The starting design was a nanobody directed at a DUF3168 domain-containing protein.

Target sequence: MRLIRDVPSTVLRMAVFKLLKEGQTIPIHGSVPKGAKLPYITLGAATFKPLSNKDLIIWDASLNVEVWAGEDGKKQVNETLNDICALISAYGCDMELPQYRINSTQIDLVEDFPEVSTGYHGTVTILFTIQNFNKKEV

Starting nanobody: EVQLLESGGGEVQPGGSLRLSCAASGFTFSKYVMHWYRQAPGKQREWVSTITPSGNTYYAESVKGRFTISRDNAKNTLYLQMSSLRAEDTAVYYCARFEIKNFSPKVWGQGTLVTVKP

Predicted starting complex, target first:
Amino acid sequence: MRLIRDVPSTVLRMAVFKLLKEGQTIPIHGSVPKGAKLPYITLGAATFKPLSNKDLIIWDASLNVEVWAGEDGKKQVNETLNDICALISAYGCDMELPQYRINSTQIDLVEDFPEVSTGYHGTVTILFTIQNFNKKEV
Amino acid sequence: EVQLLESGGGEVQPGGSLRLSCAASGFTFSKYVMHWYRQAPGKQREWVSTITPSGNTYYAESVKGRFTISRDNAKNTLYLQMSSLRAEDTAVYYCARFEIKNFSPKVWGQGTLVTVKP
């Protein structure tokens, strides 16, 4: 029976953070500082579902990426969402995760809407297939 | 298979203008972040400008207001419009595709020489 303790949450979040920090200009925050200027990106909720296989540990994962802008920020949110989708499509499988490999990426859902407290908001839900890859898994 | 081919370099007087082009092939150009870099004789290669897939742009301080990066995704071509050229802009200019992997070979063109006569 395999021990399921290697959930790739931290490594996936770090890889997506790096891609978005390096691949586009809107600031991305892990922890939003008090008084942070809009617009910015945050990483939201994630899910991890292990797929049973006797030879491989594979995870079906989802990650939400959140875009926050001011009340006049609809264009800015939409442009940022487009860049996030393009970055994931072009670079997602090339992200380096220690001990893991991204086998596939898919954009599941893109939403944008006004947000009373902060102005304008956007969300991208990204799906990943992640393989635990180390020297002993062959 | 991935290729980048710069063109449009040449000699120009100070204050003059020049437009560089970079023809891309072997990849889905419209999905990638693209850069311009330059390297003056005896100096390290330096970043000049970046354009995102959606068309957002940013520039090194030394060229801001004088250079404009653009792309034509239908023609798989990256551009750098240079104006108000100065002697310090003399360099070989390279287009490059942004890469996330540290161990991947960087994807560069062969470069095009821009000479601004003193």
């Amino acid at each position: 029976m395999r021990l399921i303790r290697d959930v790739p949450s931290t490594v996936l979040r770090m890889a997506v953070f790096k891609l978005l920090k390096e691949g586009q200009t809107i600031p991305i925050h892990g922890s939003v500082p008090k008084g942070a200027k809009l617009p910015y990106i945050t990483l939201g909720a994630a899910t991890f579902k292990p797929l049973s296989n006797k030879d491989l540990i594979i995870w079906d994962a989802s990650l939400n990426v959140e875009v926050w802008a001011g009340e006049d920020g609809k264009k800015q949110v939409n442009e940022t969402l487009n860049d996030i989708c393009a970055l994931i499509s072009a670079y997602g499988c090339d992200m380096e995760l220690p001990q893991y490999r991204i086998n596939s990426t898919q954009i599941d859902l893109v939403e944008d809407f006004p947000e009373v407290s902060t102005g304008y908001h956007g969300t991208v839900t990204i799906l990943f297939t992640i393989q635990n890859f180390n020297k002993k898994e062959v | 298979e991935v290729q980048l081919l710069e063109s449009g370099g040449g000699e120009v007087q100070p204050g003059g203008s020049l437009r560089l082009s970079c023809a891309a092939s072997g990849f889905t150009f419209s999905k990638y972040v693209m850069h311009w870099y330059r390297q003056a004789p005896g100096k390290q290669r330096e970043w000049v400008s970046t354009i995102t897939p959606s068309g957002n742009t940013y520039y090194a301080e030394s060229v801001k207001g004088r250079f404009t990066i653009s792309r034509d995704n239908a023609k798989n071509t990256l551009y750098l419009q240079m104006s108000s050229l100065r002697a310090e802009d003399t360099a070989v200019y390279y287009c490059a595709r942004f890469e996330i992997k540290n161990f991947s070979p960087k994807v560069w063109g062969q470069g095009t020489l821009v000479t601004v006569k003193p």

Residues are numbered sequentially along each chain, not by an antibody scheme. All structures and outcomes here were computed, and none was measured in an assay.

The nanobody sat across a largely helical surface. In CDR1, Tyr32 lay against target Ala90 and Tyr91, and Val33 against target Gly23. In CDR2, Thr52, Ser54 and Asn56 hydrogen-bonded to target Asp83. From CDR3, Phe98 and Ile100 covered target Tyr91 and the helix bearing Lys18 to Gly23, while binder Lys101 formed a salt bridge with target Asp94. Each candidate was made from the best design so far, called the template.

## Ile100→Asp and Lys101→Ser

Against the target, the candidate with Ile100→Asp and Lys101→Ser was predicted to perform far worse than the template. Ile100 had nestled among target Lys18, Leu19, Tyr91 and Asp94. Adding a carboxylate near that aspartate while removing its lysine partner plausibly caused repulsion, but the candidate could not be placed reliably, and neither substitution can be blamed alone.

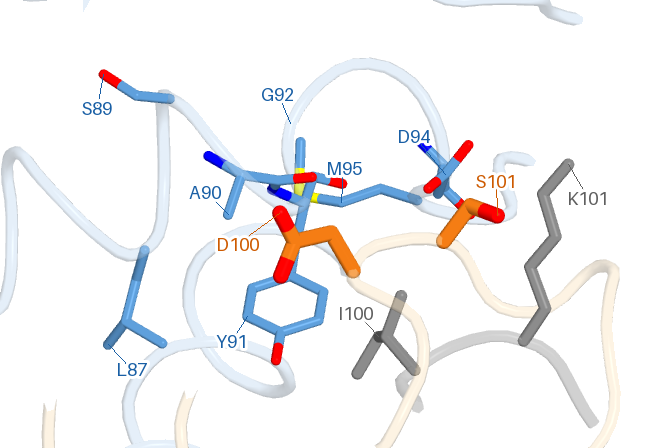
Ile100→Asp and Lys101→Ser laid onto the template's pose, with old side chains gray, new ones orange and target residues, including Tyr91 and Asp94, blue. Here and below, any dashes link polar atoms that lie close in one sampled model; the text follows the consensus of the predictions, so the two can differ.

## Tyr58→Met

With Tyr58→Met in CDR2, the modelled complex bound more tightly, and this candidate became the template. Methionine rested on target Thr25, as tyrosine had. Nearby, binder Thr52 gained packing against target Asp83, and binder Ser54 a hydrogen bond to the backbone of target Glu79. The slimmer, flexible side chain may have let the loop settle closer.

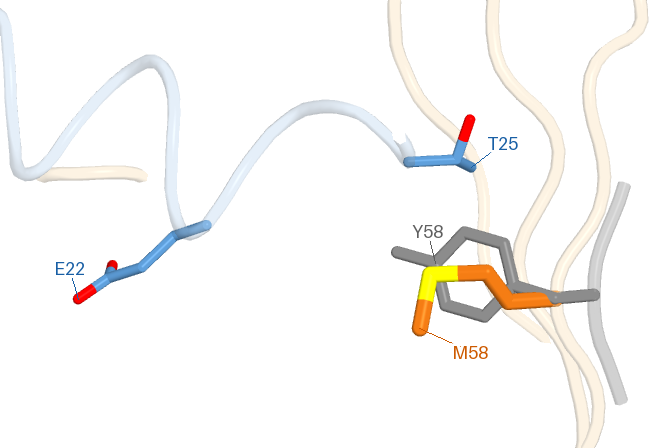
Tyr58→Met beside target Glu22 and Thr25.

## Phe98→Pro

With Phe98→Pro, predicted affinity fell sharply. The ring had covered target Glu22, Gly23 and Tyr91, with a backbone hydrogen bond to Tyr91. No dependable pose emerged, but proline offers much less surface and restricts the backbone, and either could have unsettled CDR3.

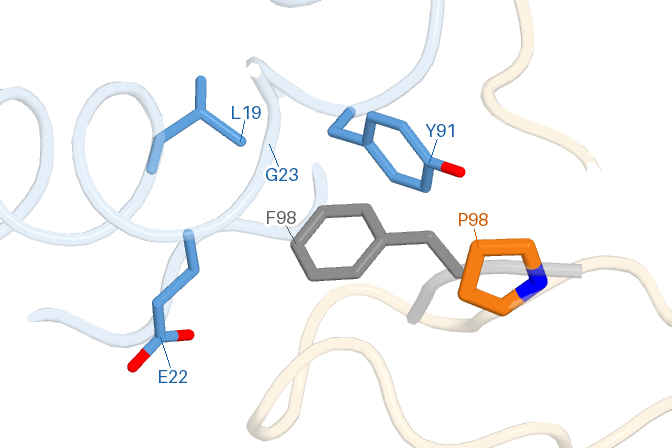
Phe98→Pro near target Glu22, Gly23 and Tyr91.

## Ile100→Gly and Lys101→Arg

With Ile100→Gly and Lys101→Arg in place, computed binding was far weaker than for the template, and the pose was uncertain. Arginine preserved the positive charge, whereas glycine removed the side chain that had met target Leu19 and Tyr91. Lost packing or a looser loop seemed likely, although this pair did not isolate the cause.

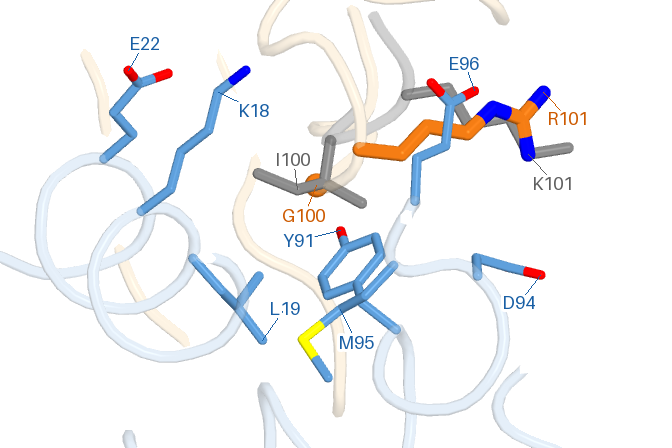
Ile100→Gly and Lys101→Arg near target Leu19, Tyr91, Asp94 and Glu96.

## Lys31→Tyr and Phe103→Asn

The candidate with Lys31→Tyr and Phe103→Asn was predicted to outperform the template, and both substitutions were kept. In CDR1, lysine had only grazed target Ala86 and Ala90, whereas tyrosine lay against target Ser89. In CDR3, Phe103 had lacked a steady contact; Asn103 brushed target Glu96, which binder Lys101 now also met. Either loop could have supplied the gain.

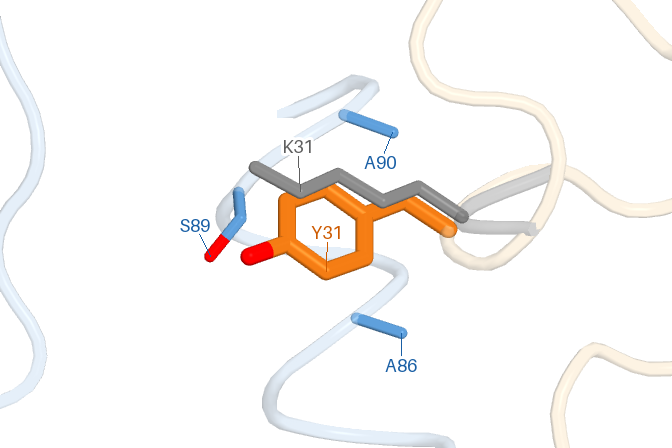
Lys31→Tyr beside target Ala86, Ser89 and Ala90.

## Ser54→Asp and Arg97→Pro

With Ser54→Asp and Arg97→Pro, the complex was expected to bind far less tightly and had no reliable pose. Ser54 had touched target Glu79 and hydrogen-bonded to target Asp83, so aspartate would face like charges. Arg97 had only skimmed target Tyr91, but proline might have distorted the base of CDR3.

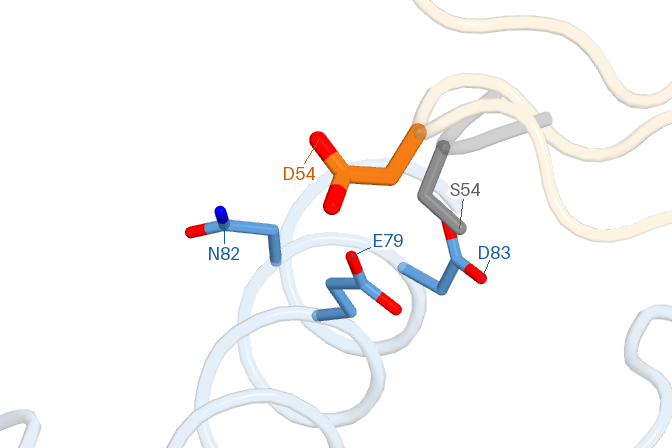
Ser54→Asp near target Glu79, Asn82 and Asp83.

## Ile100→Thr

With Ile100→Thr, modelled affinity dropped steeply. Threonine still met target Tyr91 but lost target Lys18, Leu19 and Asp94. It branches like isoleucine yet is shorter and polar, suggesting that this site depended on nonpolar reach.

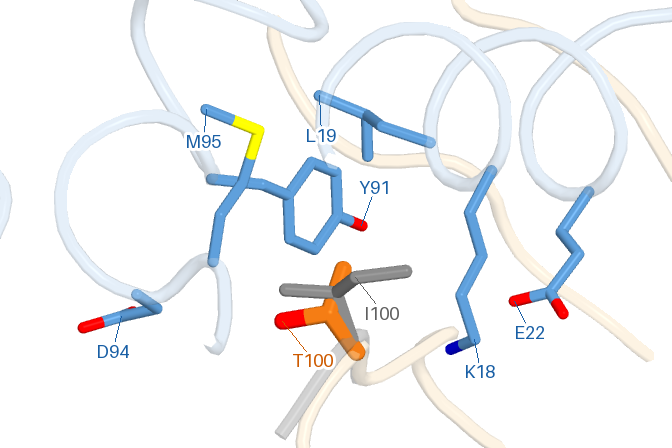
Ile100→Thr among target Lys18, Leu19, Tyr91 and Asp94.

## Tyr31→Phe and Pro53→Ala

With Tyr31→Phe and Pro53→Ala in place, predicted binding was stronger, giving a new template. Phe31 retained target Ser89 and added target Ala86, where binder Pro53 had rested. Ala53 made only glancing contact with target Asp83 and Ala86. The smaller residue may have made room for the nonpolar ring, though the contributions were not separated.

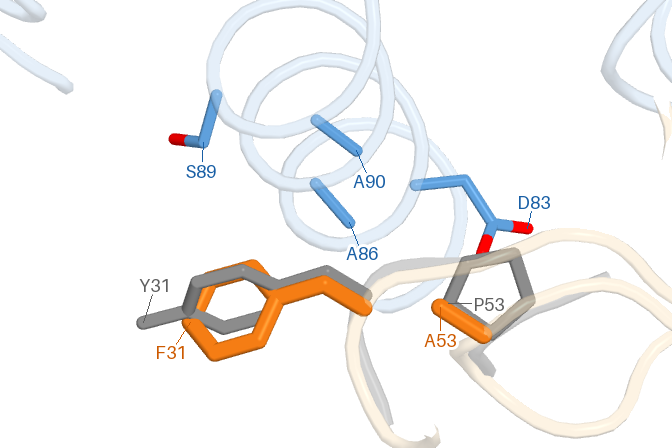
Tyr31→Phe and Pro53→Ala beside target Asp83, Ala86 and Ser89.

## Phe31→Trp and Ile100→Leu

The candidate with Phe31→Trp and Ile100→Leu was computed to perform worse than the template. Tryptophan exchanged target Ala86 for Ala90, leucine exchanged target Lys18 for Met95, and binder Phe98 lost target Gly23. Both replacements were hydrophobic, so shape probably mattered at one or both sites.

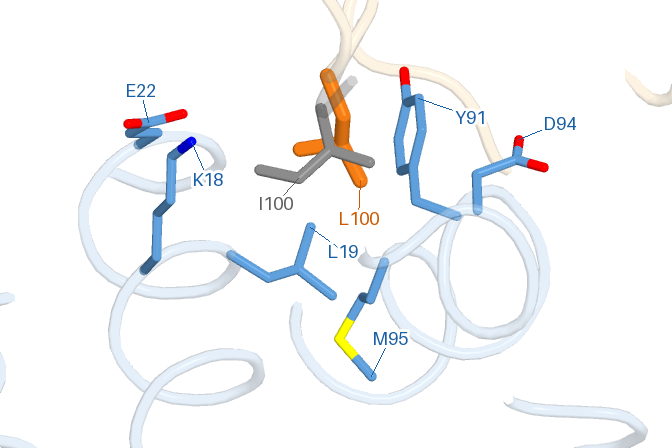
Ile100→Leu among target Lys18, Leu19, Tyr91 and Met95.

## Ile100→Asn

With Ile100→Asn, the modelled complex bound less tightly. Asparagine kept target Leu19 and Tyr91 but lost target Lys18 and Asp94. A new hydrogen bond from binder Tyr32 to the backbone of target Ala90 did not make up the difference, nor did separating binder Glu99 from the like-charged target Asp94. An amide was presumably a poor match for this partly hydrophobic site.

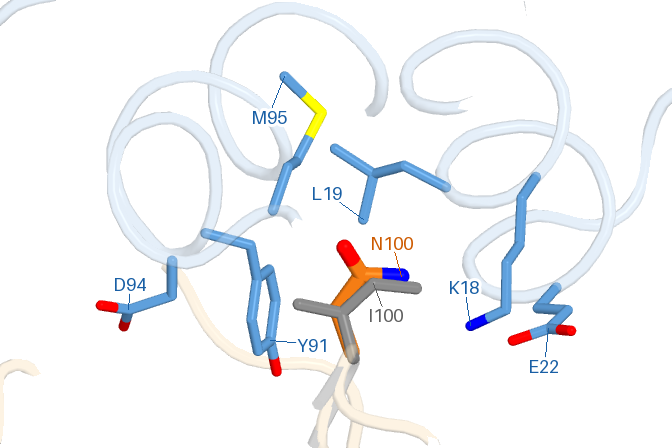
Ile100→Asn among target Lys18, Leu19, Tyr91 and Asp94.

## Lys101→Arg

With Lys101→Arg, predicted affinity stayed about where it was, and the template kept lysine. Arginine retained packing against target Asp94 and Glu96, adding a hydrogen bond to the former's backbone and a salt bridge to the latter. Competition with water may have limited their value. In hindsight, glycine was the likelier problem in the earlier pairing with Ile100→Gly.

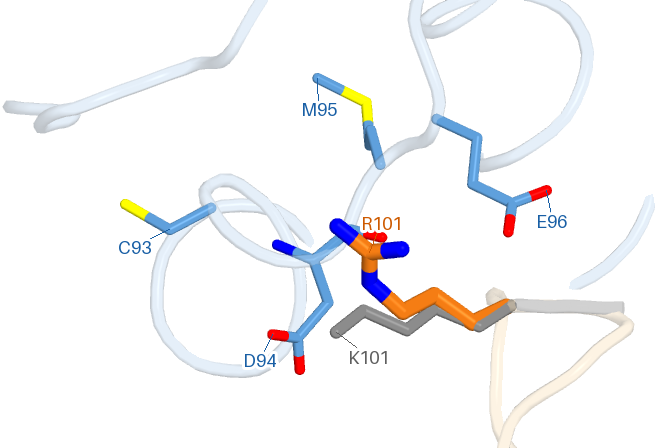
Lys101→Arg beside target Asp94 and Glu96.

## Val33→Phe and Phe98→Pro

With Val33→Phe and Phe98→Pro in place, computed binding was weaker than for the template. Pro98 kept only the backbone hydrogen bond to target Tyr91. Phe33 lost valine's backbone hydrogen bond but spread over target Glu22, Gly23, Leu87 and Tyr91, perhaps partly replacing the missing ring. Other contacts shifted, including the loss of binder Asn56's hydrogen bond to target Asp83.

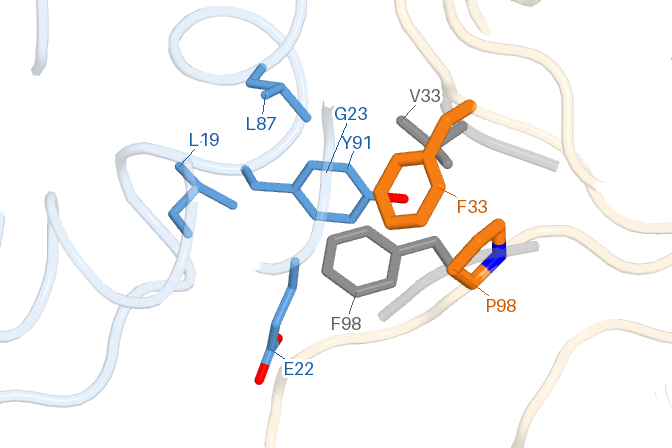
Val33→Phe and Phe98→Pro near target Glu22, Gly23, Leu87 and Tyr91.

## Tyr32→Ser

The Tyr32→Ser candidate was predicted to perform on par with the template and was not adopted. Tyrosine had leaned on target Ala90 and Tyr91, while serine scarcely reached Tyr91. Binder Arg97 appeared to compensate, packing against target Tyr91 and hydrogen-bonding to the backbone of target Ala90.

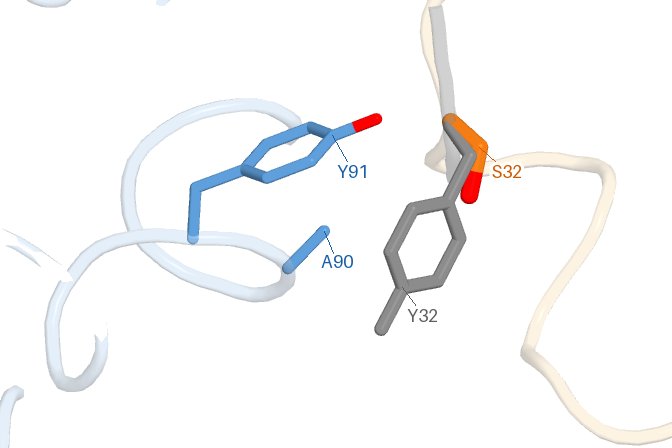
Tyr32→Ser beside target Ala90 and Tyr91.

## Phe31→Ala and Arg97→Pro

With Phe31→Ala and Arg97→Pro, the modelled complex bound much less tightly. Alanine gave up the ring's packing on target Ala86 and Ser89, and proline lost arginine's light touch on target Tyr91. Both candidates containing Pro97 fared very poorly, so backbone strain was as plausible a cause as the missing ring.

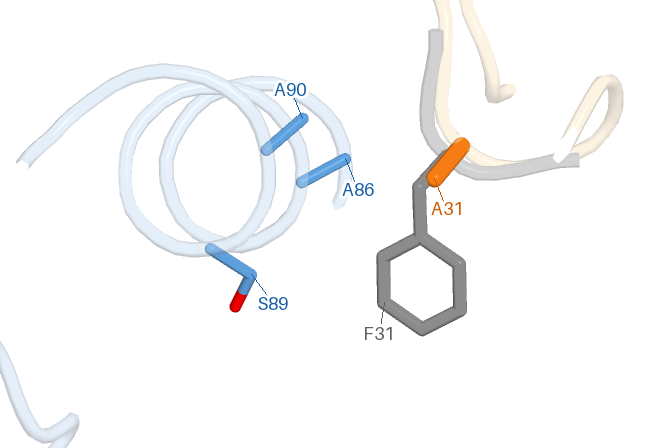
Phe31→Ala beside target Ala86, Ser89 and Ala90.

## Val33→Ile and Phe98→Leu

With Val33→Ile and Phe98→Leu, expected affinity fell a long way. Ile33 preserved valine's contacts and added target Leu87. Leu98 held target Tyr91 but no longer reached target Glu22 or Gly23, and binder Ile100 lost target Lys18. This suggested that a broad ring at position 98 helped span the helices, although Ile33 could also have contributed to the loss.

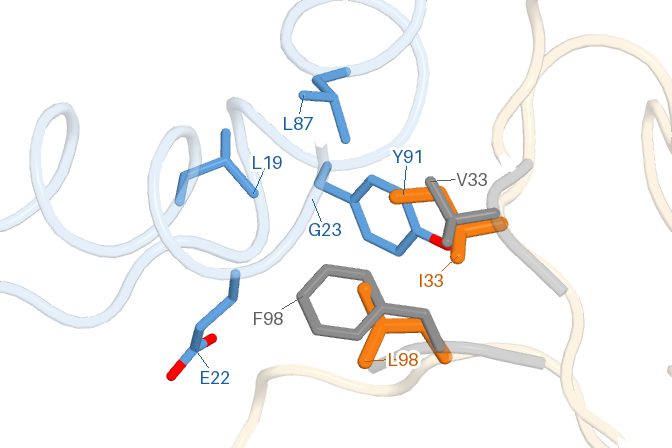
Phe98→Leu and Val33→Ile near target Glu22, Gly23, Leu87 and Tyr91.

## Asn56→Ser

With Asn56→Ser in place, predicted binding was about the same, and the template stood. Serine stayed against target Thr25 but lost the hydrogen bond to target Asp83. That bond was perhaps dispensable because binder Thr52 and Ser54 already engaged the same residue.

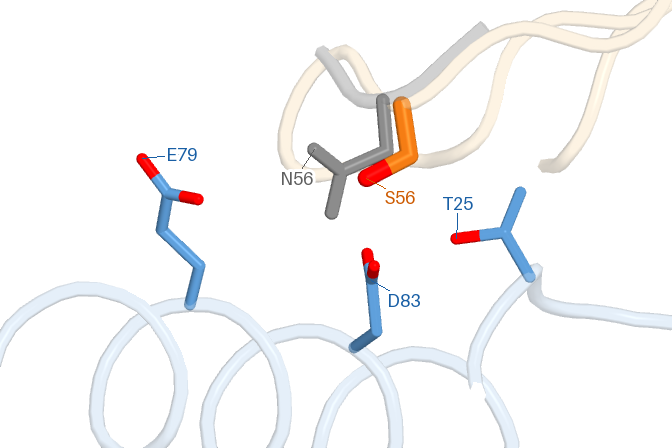
Asn56→Ser near target Thr25, Glu79 and Asp83.

## The final design and the target's preferences

The best design carried Lys31→Phe, Pro53→Ala, Tyr58→Met and Phe103→Asn. It was predicted to bind far better than the starting nanobody, with a confidently modelled interface.

Final nanobody: EVQLLESGGGEVQPGGSLRLSCAASGFTFSFYVMHWYRQAPGKQREWVSTITASGNTMYAESVKGRFTISRDNAKNTLYLQMSSLRAEDTAVYYCARFEIKNNSPKVWGQGTLVTVKP

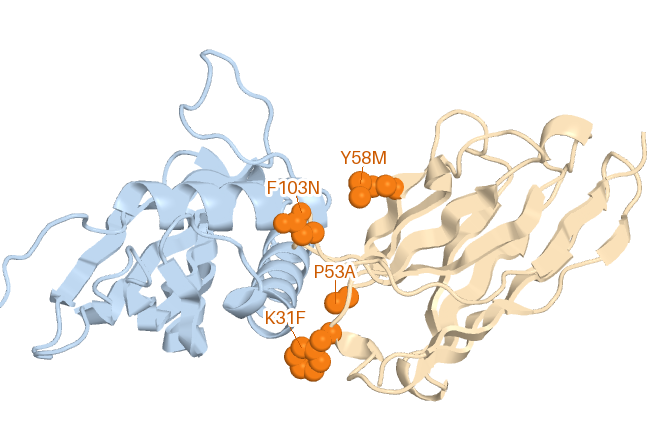
The final complex, with the target pale blue, the binder pale orange and side chains that differ from the start shown as orange spheres.

The predictions favored a hydrophobic CDR3 core, with Phe98 spanning target Glu22, Gly23 and Tyr91, and Ile100 fitted among target Lys18, Leu19, Tyr91 and Asp94. Every candidate that altered either residue lost ground. Around that core, they favored methionine at binder position 58 against target Thr25, and phenylalanine at 31, together with alanine at 53, over target Ala86 and Ser89.

The best design also retained small hydrogen-bond donors at binder positions 52 and 54 for target Asp83, and a positive residue at 101 near target Asp94 and Glu96, where arginine served about as well as lysine. Binder positions 32 and 56 each tolerated serine. The predictions argued against polar or very small residues at 100 and against losing the ring at 98. Proline at 97 and an acid at 54 also looked worth avoiding, though both appeared only in paired substitutions.